# Fitting a minibinder to a lipocalin-family protein

The site on this target, a lipocalin/cytosolic fatty-acid binding domain-containing protein from the FCB group, posed a mixed chemical problem. A loop rich in aromatic residues lay near lysines and exposed backbone, so a binder had to cover oily surface while accommodating polar groups that would otherwise face water.

Target sequence: MLILKTNIMKRNVLTLILVALGFSSCAQKETNLDLTTVKEFDINKYLGKWYEIGRYDHSFERGMVGTTAMYSLKEDGTIKVVNSGYKNSFEGKYKEVTGKAKFADKNNPAKLKVSFFLWFYGAYNILELDQENYSYVLVGSDSDKYLWILSRTPKLKDEDKEFLLKRAQERGYDTSKIIWVEQKESK

Starting minibinder, 63 residues: MTREERKKIAIKEIAEFAKSKGVDTEKFLEEIKKDGSTLSFLNYFLDDDEFTNEDLKEFLSFF

A model of the two together, with the target as the first chain:
């Protein structure tokens, strides 16, 4: 029993690191996802605060509520990433982690990569984006294990939510796996 | 298992992963000087515990 719990913890740690670093196994079957990005993307309009409205469950954010991402430009031309939230409830422990992002493809600014540990990056692709107001975004990785719905406001308009769900489904994502994140207005 | 025992296991596993990818003490120290993201991650990953100078020393001992 203790040995089994120890093995489960070891697997969780390794899984979190591999997943955060965006490694995909060459032995795994290729996904049938449409991973094409938006054709136009302006990083300067994307900066600032985003509320996480929905996510696929993964161990790095498991149980987190009130999750937000803050993006800002650094002097060296890279992007500072600050992800934050509360563990299990808004009365829970506030947690914050700082990472970094940069463009992954100089010919496609909608393809980014993000790192939280050393020089290990995972894919961050802008799949859908409100081109008029930059008010909502659908973000994917390079696998079927990650999906995020982000919004400038803590509550997404019903029509925007319906649009993003339809687009995610058309791309091949299983929308029944989306966890809807509890949000409230925050600074 | 105690919180301290879980913390030691996590530190070892993260360090061994990094070592398996070619990280050594010099490369790690150079990287953390560039920005705070790696130390922020280590502190976040250890949950409710602070990542102390002693934890850093133990982490580096696996390289």
């Amino acid at each position: 029993m203790l040995i089994l719990k120890t093995n489960i913890m070891k697997r969780n740690v390794l899984t979190l690191i591999l997943v955060a670093l965006g490694f995909s196994s060459c032995a795994q079957k290729e996904t049938n996802l449409d991973l094409t990005t938006v054709k136009e993307f302006d990083i300067n309009k994307y900066l600032g605060k985003w509320y996480e409205i929905g996510r696929y469950d993964h161990s790095f954010e498991r149980g987190m509520v009130g999750t937000t991402a803050m993006y800002s430009l650094k002097e060296d031309g890279t992007i500072k990433v600050v992800n934050s939230g509360y563990k299990n409830s808004f009365e829970g422990k506030y947690k914050e982690v700082t990472g970094k992002a940069k463009f992954a493809d100089k010919n496609n600014p909608a393809k980014l990569k993000v790192s939280f540990f050393l020089w290990f990056y995972g894919a961050y692709n802008i799949l859908e984006l409100d081109q008029e107001n930059y008010s909502y975004v659908l973000v994917g990785s390079d696998s079927d294990k990650y999906l995020w719905i982000l919004s400038r406001t803590p509550k997404l308009k019903d029509e925007d939510k319906e649009f993003l769900l339809k687009r995610a489904q058309e791309r091949g994502y299983d929308t029944s796996k989306i966890i809807w994140v509890e949000q409230k207005e925050s600074k | 298992m105690t919180r301290e025992e879980r913390k030691k296991i996590a530190i070892k596993e993260i360090a061994e992963f990094a070592k398996s990818k070619g990280v050594d003490t010099e490369k790690f120290l150079e990287e953390i000087k560039k920005d705070g993201s790696t130390l922020s991650f280590l502190n976040y990953f250890l949950d409710d515990d602070e990542f102390t100078n002693e934890d850093l020393k133990e982490f580096l001992s696996f390289f």

All structures were generated by computer, and the effects on binding were predicted from them rather than measured. Each mutant was compared with its parent, the best design up to that point. Edits always refer to binder residues.

## 1. Y44→M

Y44, on helix 3, lay against target F60, K95 and V97 and made hydrogen bonds to K95 and the backbone of F60. The edit was instructive because it severely impaired predicted binding.

Methionine still touched F60 and V97, but both hydrogen bonds disappeared. The position probably needed tyrosine's combination of a broad ring and a polar tip. Y44 stayed.

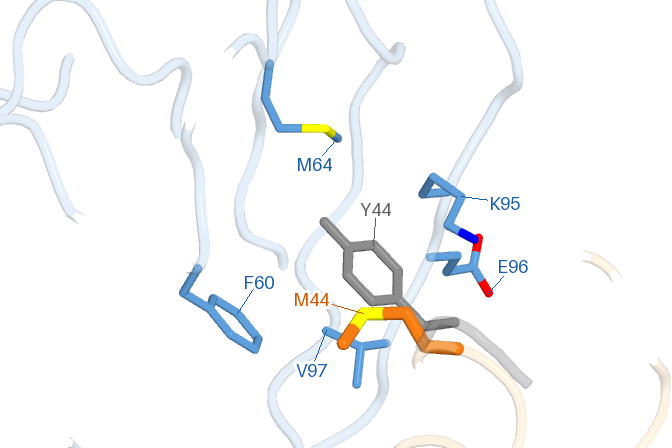
Y44→M, with the old side chain in gray, the new one in orange, and target residues including F60, K95 and V97 in blue. The close-ups each come from a single predicted structure, whose polar contacts are dashed; the text counts only contacts that most of the models share.

## 2. S37→L and S61→E

S37, on helix 3, touched target G99, while S61, on helix 4, had no lasting partner. In the model, this mutant looked like a better binder than the parent.

Leucine spread across target T98, G99 and K100, and glutamate formed a salt bridge with target K145. The binder also shifted, giving up contacts near the target's N-terminus and gaining others on its aromatic loop, at F117, L118 and F120. Added packing, charge pairing or the shift could each have helped. Both edits were carried forward.

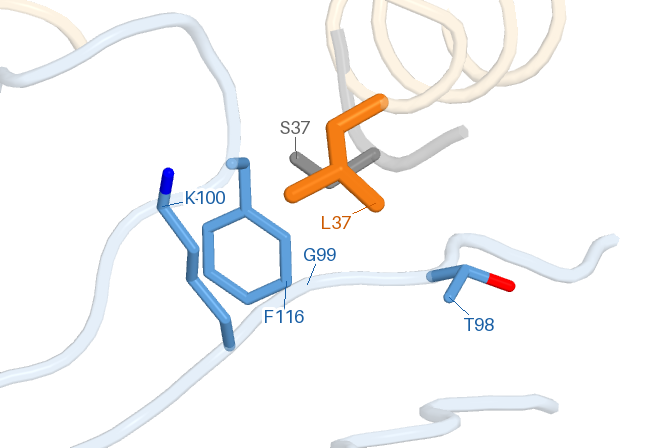
S37→L beside target T98, G99, K100 and F116.

## 3. D35→H and E50→D

Both residues sat in binder loops. D35 hydrogen-bonded to the backbone of target L118, and E50 made a salt bridge with target K87 and a hydrogen bond to N88. The mutant was expected to bind less avidly than the parent.

Histidine found no steady partner, the shorter aspartate only grazed K87, and binder L37 lost some packing. Losing either polar attachment could explain the decline, and neither edit was kept.

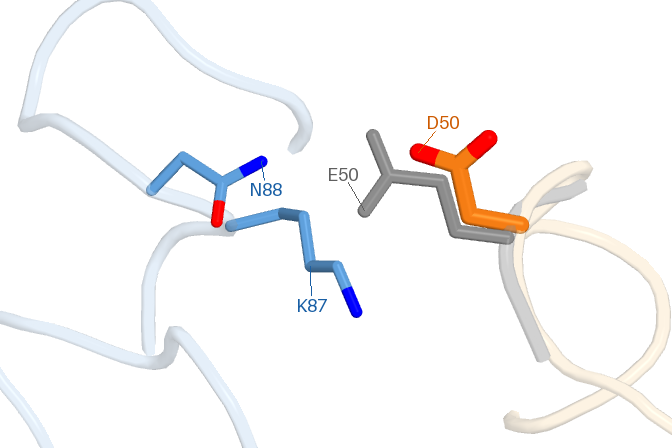
E50→D near target K87 and N88.

## 4. F62→L

F62, on helix 4, rested on target G122, S141 and Y146. This edit deserved attention because it weakened computed binding.

Leucine reached only Y146. Binder F63 picked up G122, but binder F59 lost a backbone hydrogen bond to target S59. The larger ring apparently spanned this patch better, and it was retained.

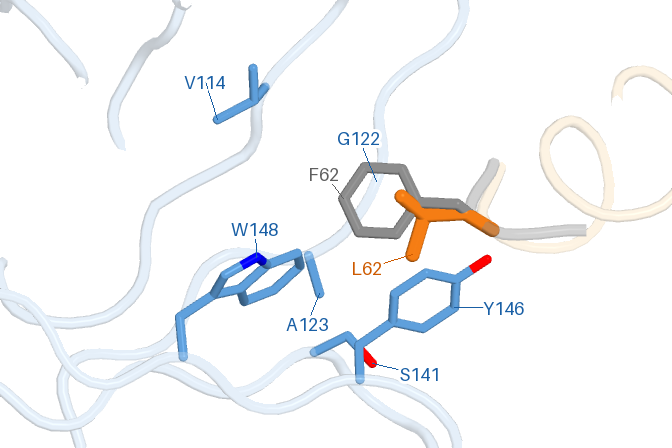
F62→L among target residues including G122, S141 and Y146.

## 5. E58→Q

E58, on helix 4, formed a salt bridge with target R62 and a hydrogen bond to the backbone of target S59. The modelled mutant looked like neither a better nor a worse binder than the parent.

Glutamine stayed against S59 but made neither bond. Perhaps those bonds gained little over interactions with water, though the contacts alone did not explain the tolerance. The parent was unchanged.

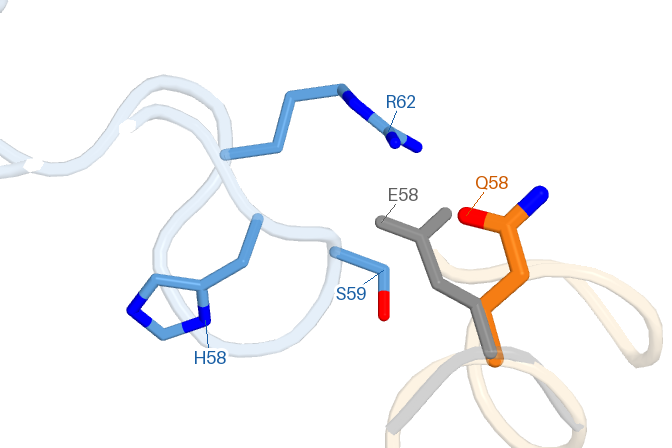
E58→Q with target H58, S59 and R62.

## 6. F17→I and F45→L

F17, on helix 1, met target F117 and F120, while F45, on helix 3, met target F60. With these edits, the binder was predicted to bind far less avidly than the parent.

Isoleucine lost steady contact, leucine scarcely reached F60, and binder F59 came away from target F116. Shrinking two aromatic residues probably loosened the hydrophobic interface, although their shares could not be separated. Both edits were dropped.

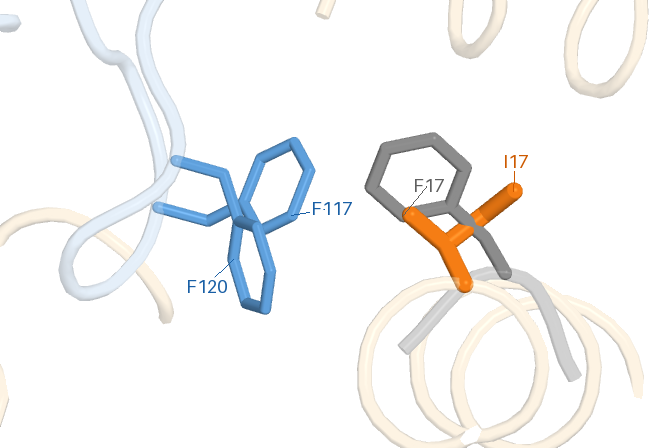
F17→I near target F117 and F120.

## 7. F41→L

F41, on helix 3, contacted three target phenylalanines, F60, F116 and F117. The edit was worth a look because it improved predicted binding.

Leucine kept only the F117 contact, so the contacts offered no clear explanation. One possibility was that a smaller side chain sat more comfortably among so many rigid rings. This mutant became the parent.

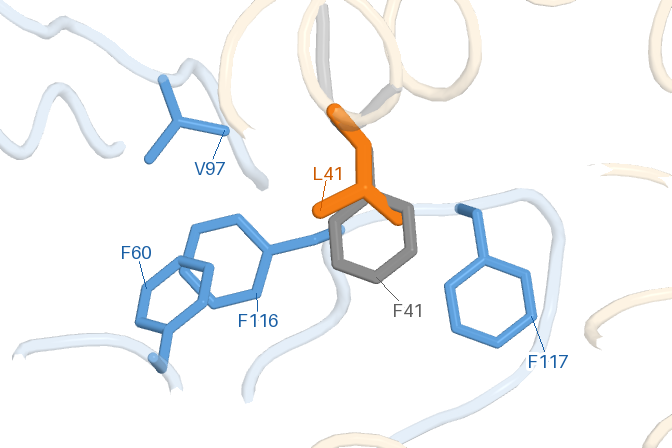
F41→L among target F60, V97, F116 and F117.

## 8. F45→L and D48→S

F45 leaned on target F60, and D48, in the following loop, made salt bridges with target K87 and K95. The mutant looked like a worse binder than the parent in the prediction.

This time leucine held on to F60. Serine hardly met either lysine, and binder E50 lost its hydrogen bond to target N88. The missing charge was a plausible cause, but F45→L may have contributed. Neither edit went forward.

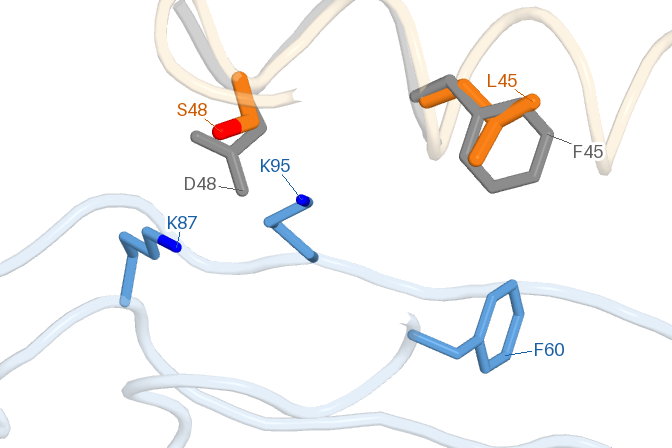
D48→S and F45→L with target F60, K87 and K95.

## 9. D48→E

D48 lay against target K87 and K95 as well as pairing with their charges. Lengthened by one methylene group at this position, the binder was expected to bind less avidly than the parent.

Glutamate preserved both salt bridges, but binder E50 lost its hold on target K87 and N88. The longer acid seemed to disturb its neighbour, suggesting that geometry mattered alongside charge. Aspartate remained.

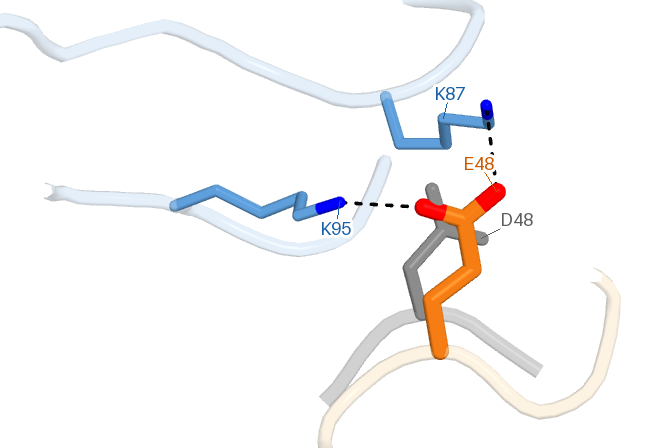
D48→E beside target K87 and K95.

## 10. E31→M

E31, on helix 2, lay along target L118 and W119. The edit was informative because it left computed binding about where it was.

Methionine touched the same two residues. Glutamate's carbon stem may already have supplied the useful packing, leaving little for a greasier side chain to add. The edit was not adopted.

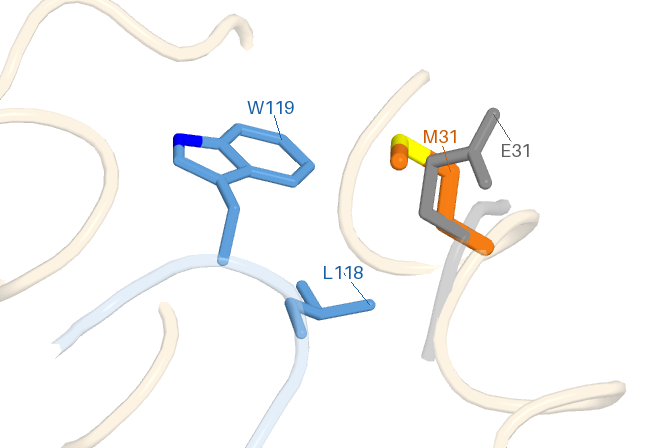
E31→M next to target L118 and W119.

## 11. L60→K

L60, on helix 4, sat against target F117. As modelled, the mutant looked like a far worse binder than the parent.

Lysine made no stable contact, and the binder moved, losing several interactions with target L118 and F120 while gaining some nearer the target's N-terminus. Burying an unpaired charge beside an aromatic ring is often costly, which probably drove the rearrangement. L60 was kept.

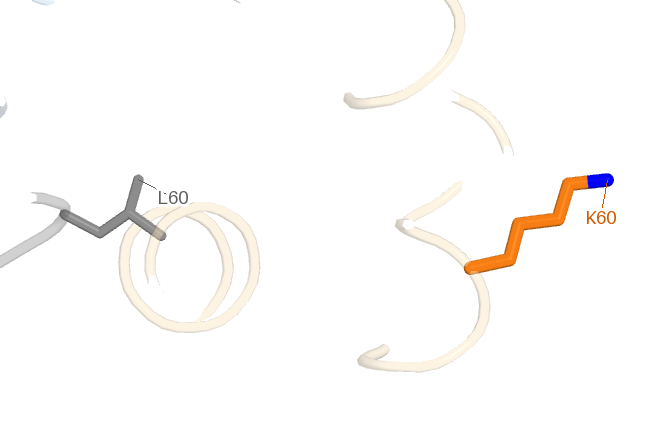
L60→K, with the old binder laid onto the new pose and no target residue close enough to be drawn.

## 12. E58→W and F63→V

E58 engaged target S59 and R62, while the C-terminal F63 nestled among target F116, F117, F120 and Y121. This mutant was predicted to bind much less avidly than the parent.

It could not be placed reliably on the target, so its contacts were unknown. Since glutamine had been tolerated at position 58, charge loss alone was an unlikely cause. Tryptophan's bulk, removal of the F63 ring, or both could have been responsible. The pair was discarded.

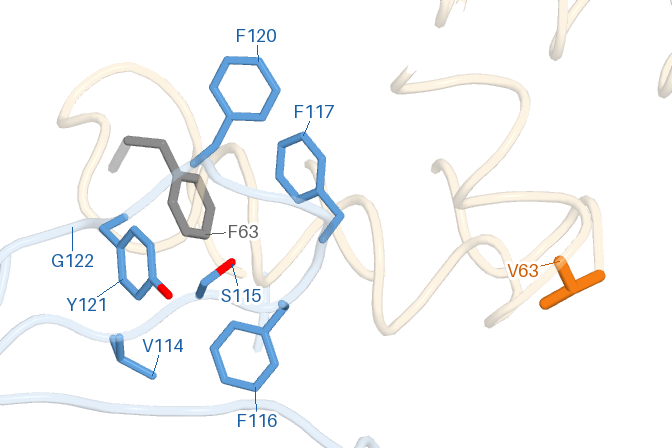
F63→V, with the mutant laid onto the parent's pose, near target residues including F116, F117, F120 and Y121.

## 13. F17→M

The ring of F17 bridged target F117 and F120. This single edit merited a look because it reduced predicted binding.

Methionine reached both partners, so no lost contact accounted for the result. A flexible chain presumably matched the two rings less well than a flat aromatic face, consistent with the earlier mutant containing isoleucine here. F17 stayed.

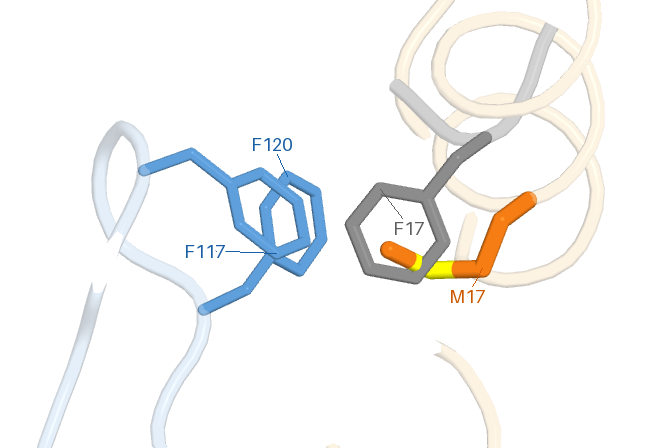
F17→M beside target F117 and F120.

## 14. S40→F and L41→V

On helix 3, S40 hydrogen-bonded to the backbone of target T98, and L41 touched target F117. The binder carrying both edits was expected to bind far less avidly than the parent.

Phenylalanine lost the hydrogen bond and only brushed T98, while valine met target F116 instead of F117. Helix 2 also lost contacts with target L118. The missing hydroxyl, the added bulk or valine's poor fit to helices might each have mattered. Neither edit was retained.

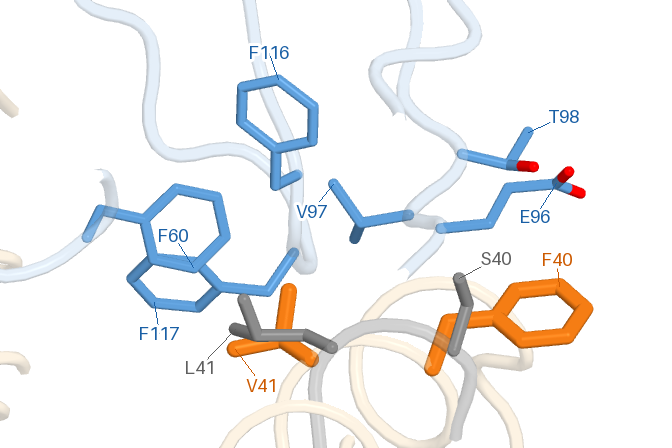
L41→V and S40→F near target residues including T98, F116 and F117.

## 15. T38→F

T38, on helix 3, only skimmed target F116, F117 and L118. The mutant was predicted to bind more avidly than the parent.

The new ring settled against F117, and binder L37 and L41 both gained contact with target F116. Phenylalanine probably filled hydrophobic space that the small, polar threonine had left open. The edit was kept.

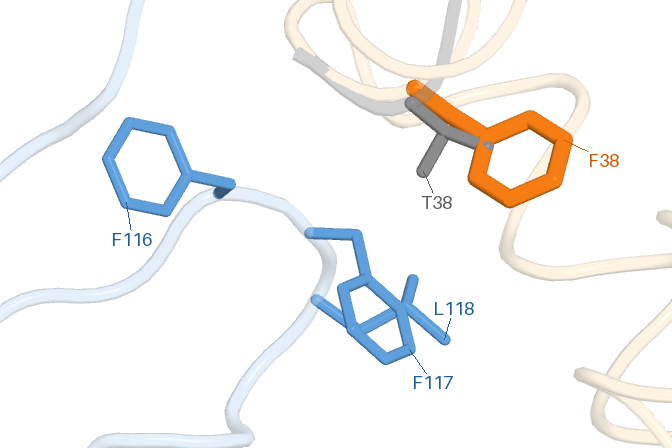
T38→F with target F116, F117 and L118.

## The resulting design and what the target wants

The best design overall combined S37→L, T38→F, F41→L and S61→E. Its predicted binding was far better than that of the starting design, and its interface was modelled with confidence.

Final sequence: MTREERKKIAIKEIAEFAKSKGVDTEKFLEEIKKDGLFLSLLNYFLDDDEFTNEDLKEFLEFF

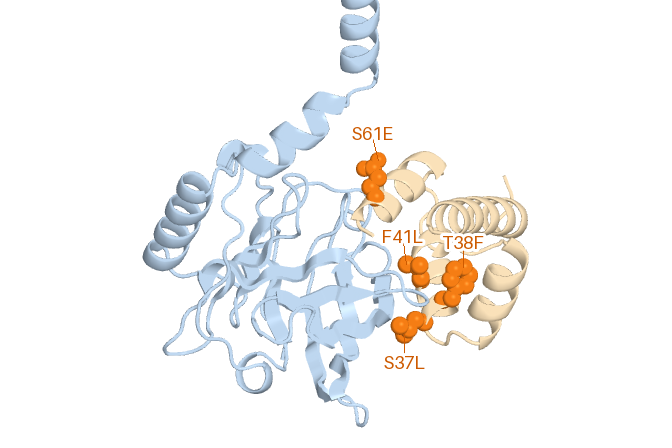
The whole final complex, with the target in pale blue, the binder in pale orange and the side chains that differ from the start as orange spheres.

The predictions favored broad hydrophobic cover of the target's F116–Y121 loop and of its F60. Single edits supported phenylalanine at binder positions 17 and 38 and leucine at 41 and 60, with another phenylalanine at 62 against target Y146. Size had to suit each spot, since a ring helped at 38 while leucine outdid one at 41. Binder L37, F45 and F63 also packed against the target, but were tested only in paired edits.

Around that core, the predictions favored well-placed polar groups: tyrosine at 44 for the backbone of target F60, and a short acid at 48 for target K87 and K95. Paired edits gave less direct support to serine at 40 and to the acids D35, E50 and E61. Positions 31 and 58 tolerated methionine and glutamine, respectively.

The changes to avoid, by these predictions, were placing a charge against target F117, trimming the rings at binder positions 17, 44 or 62, and disturbing the reach of the acids facing target K87, even with the charge preserved.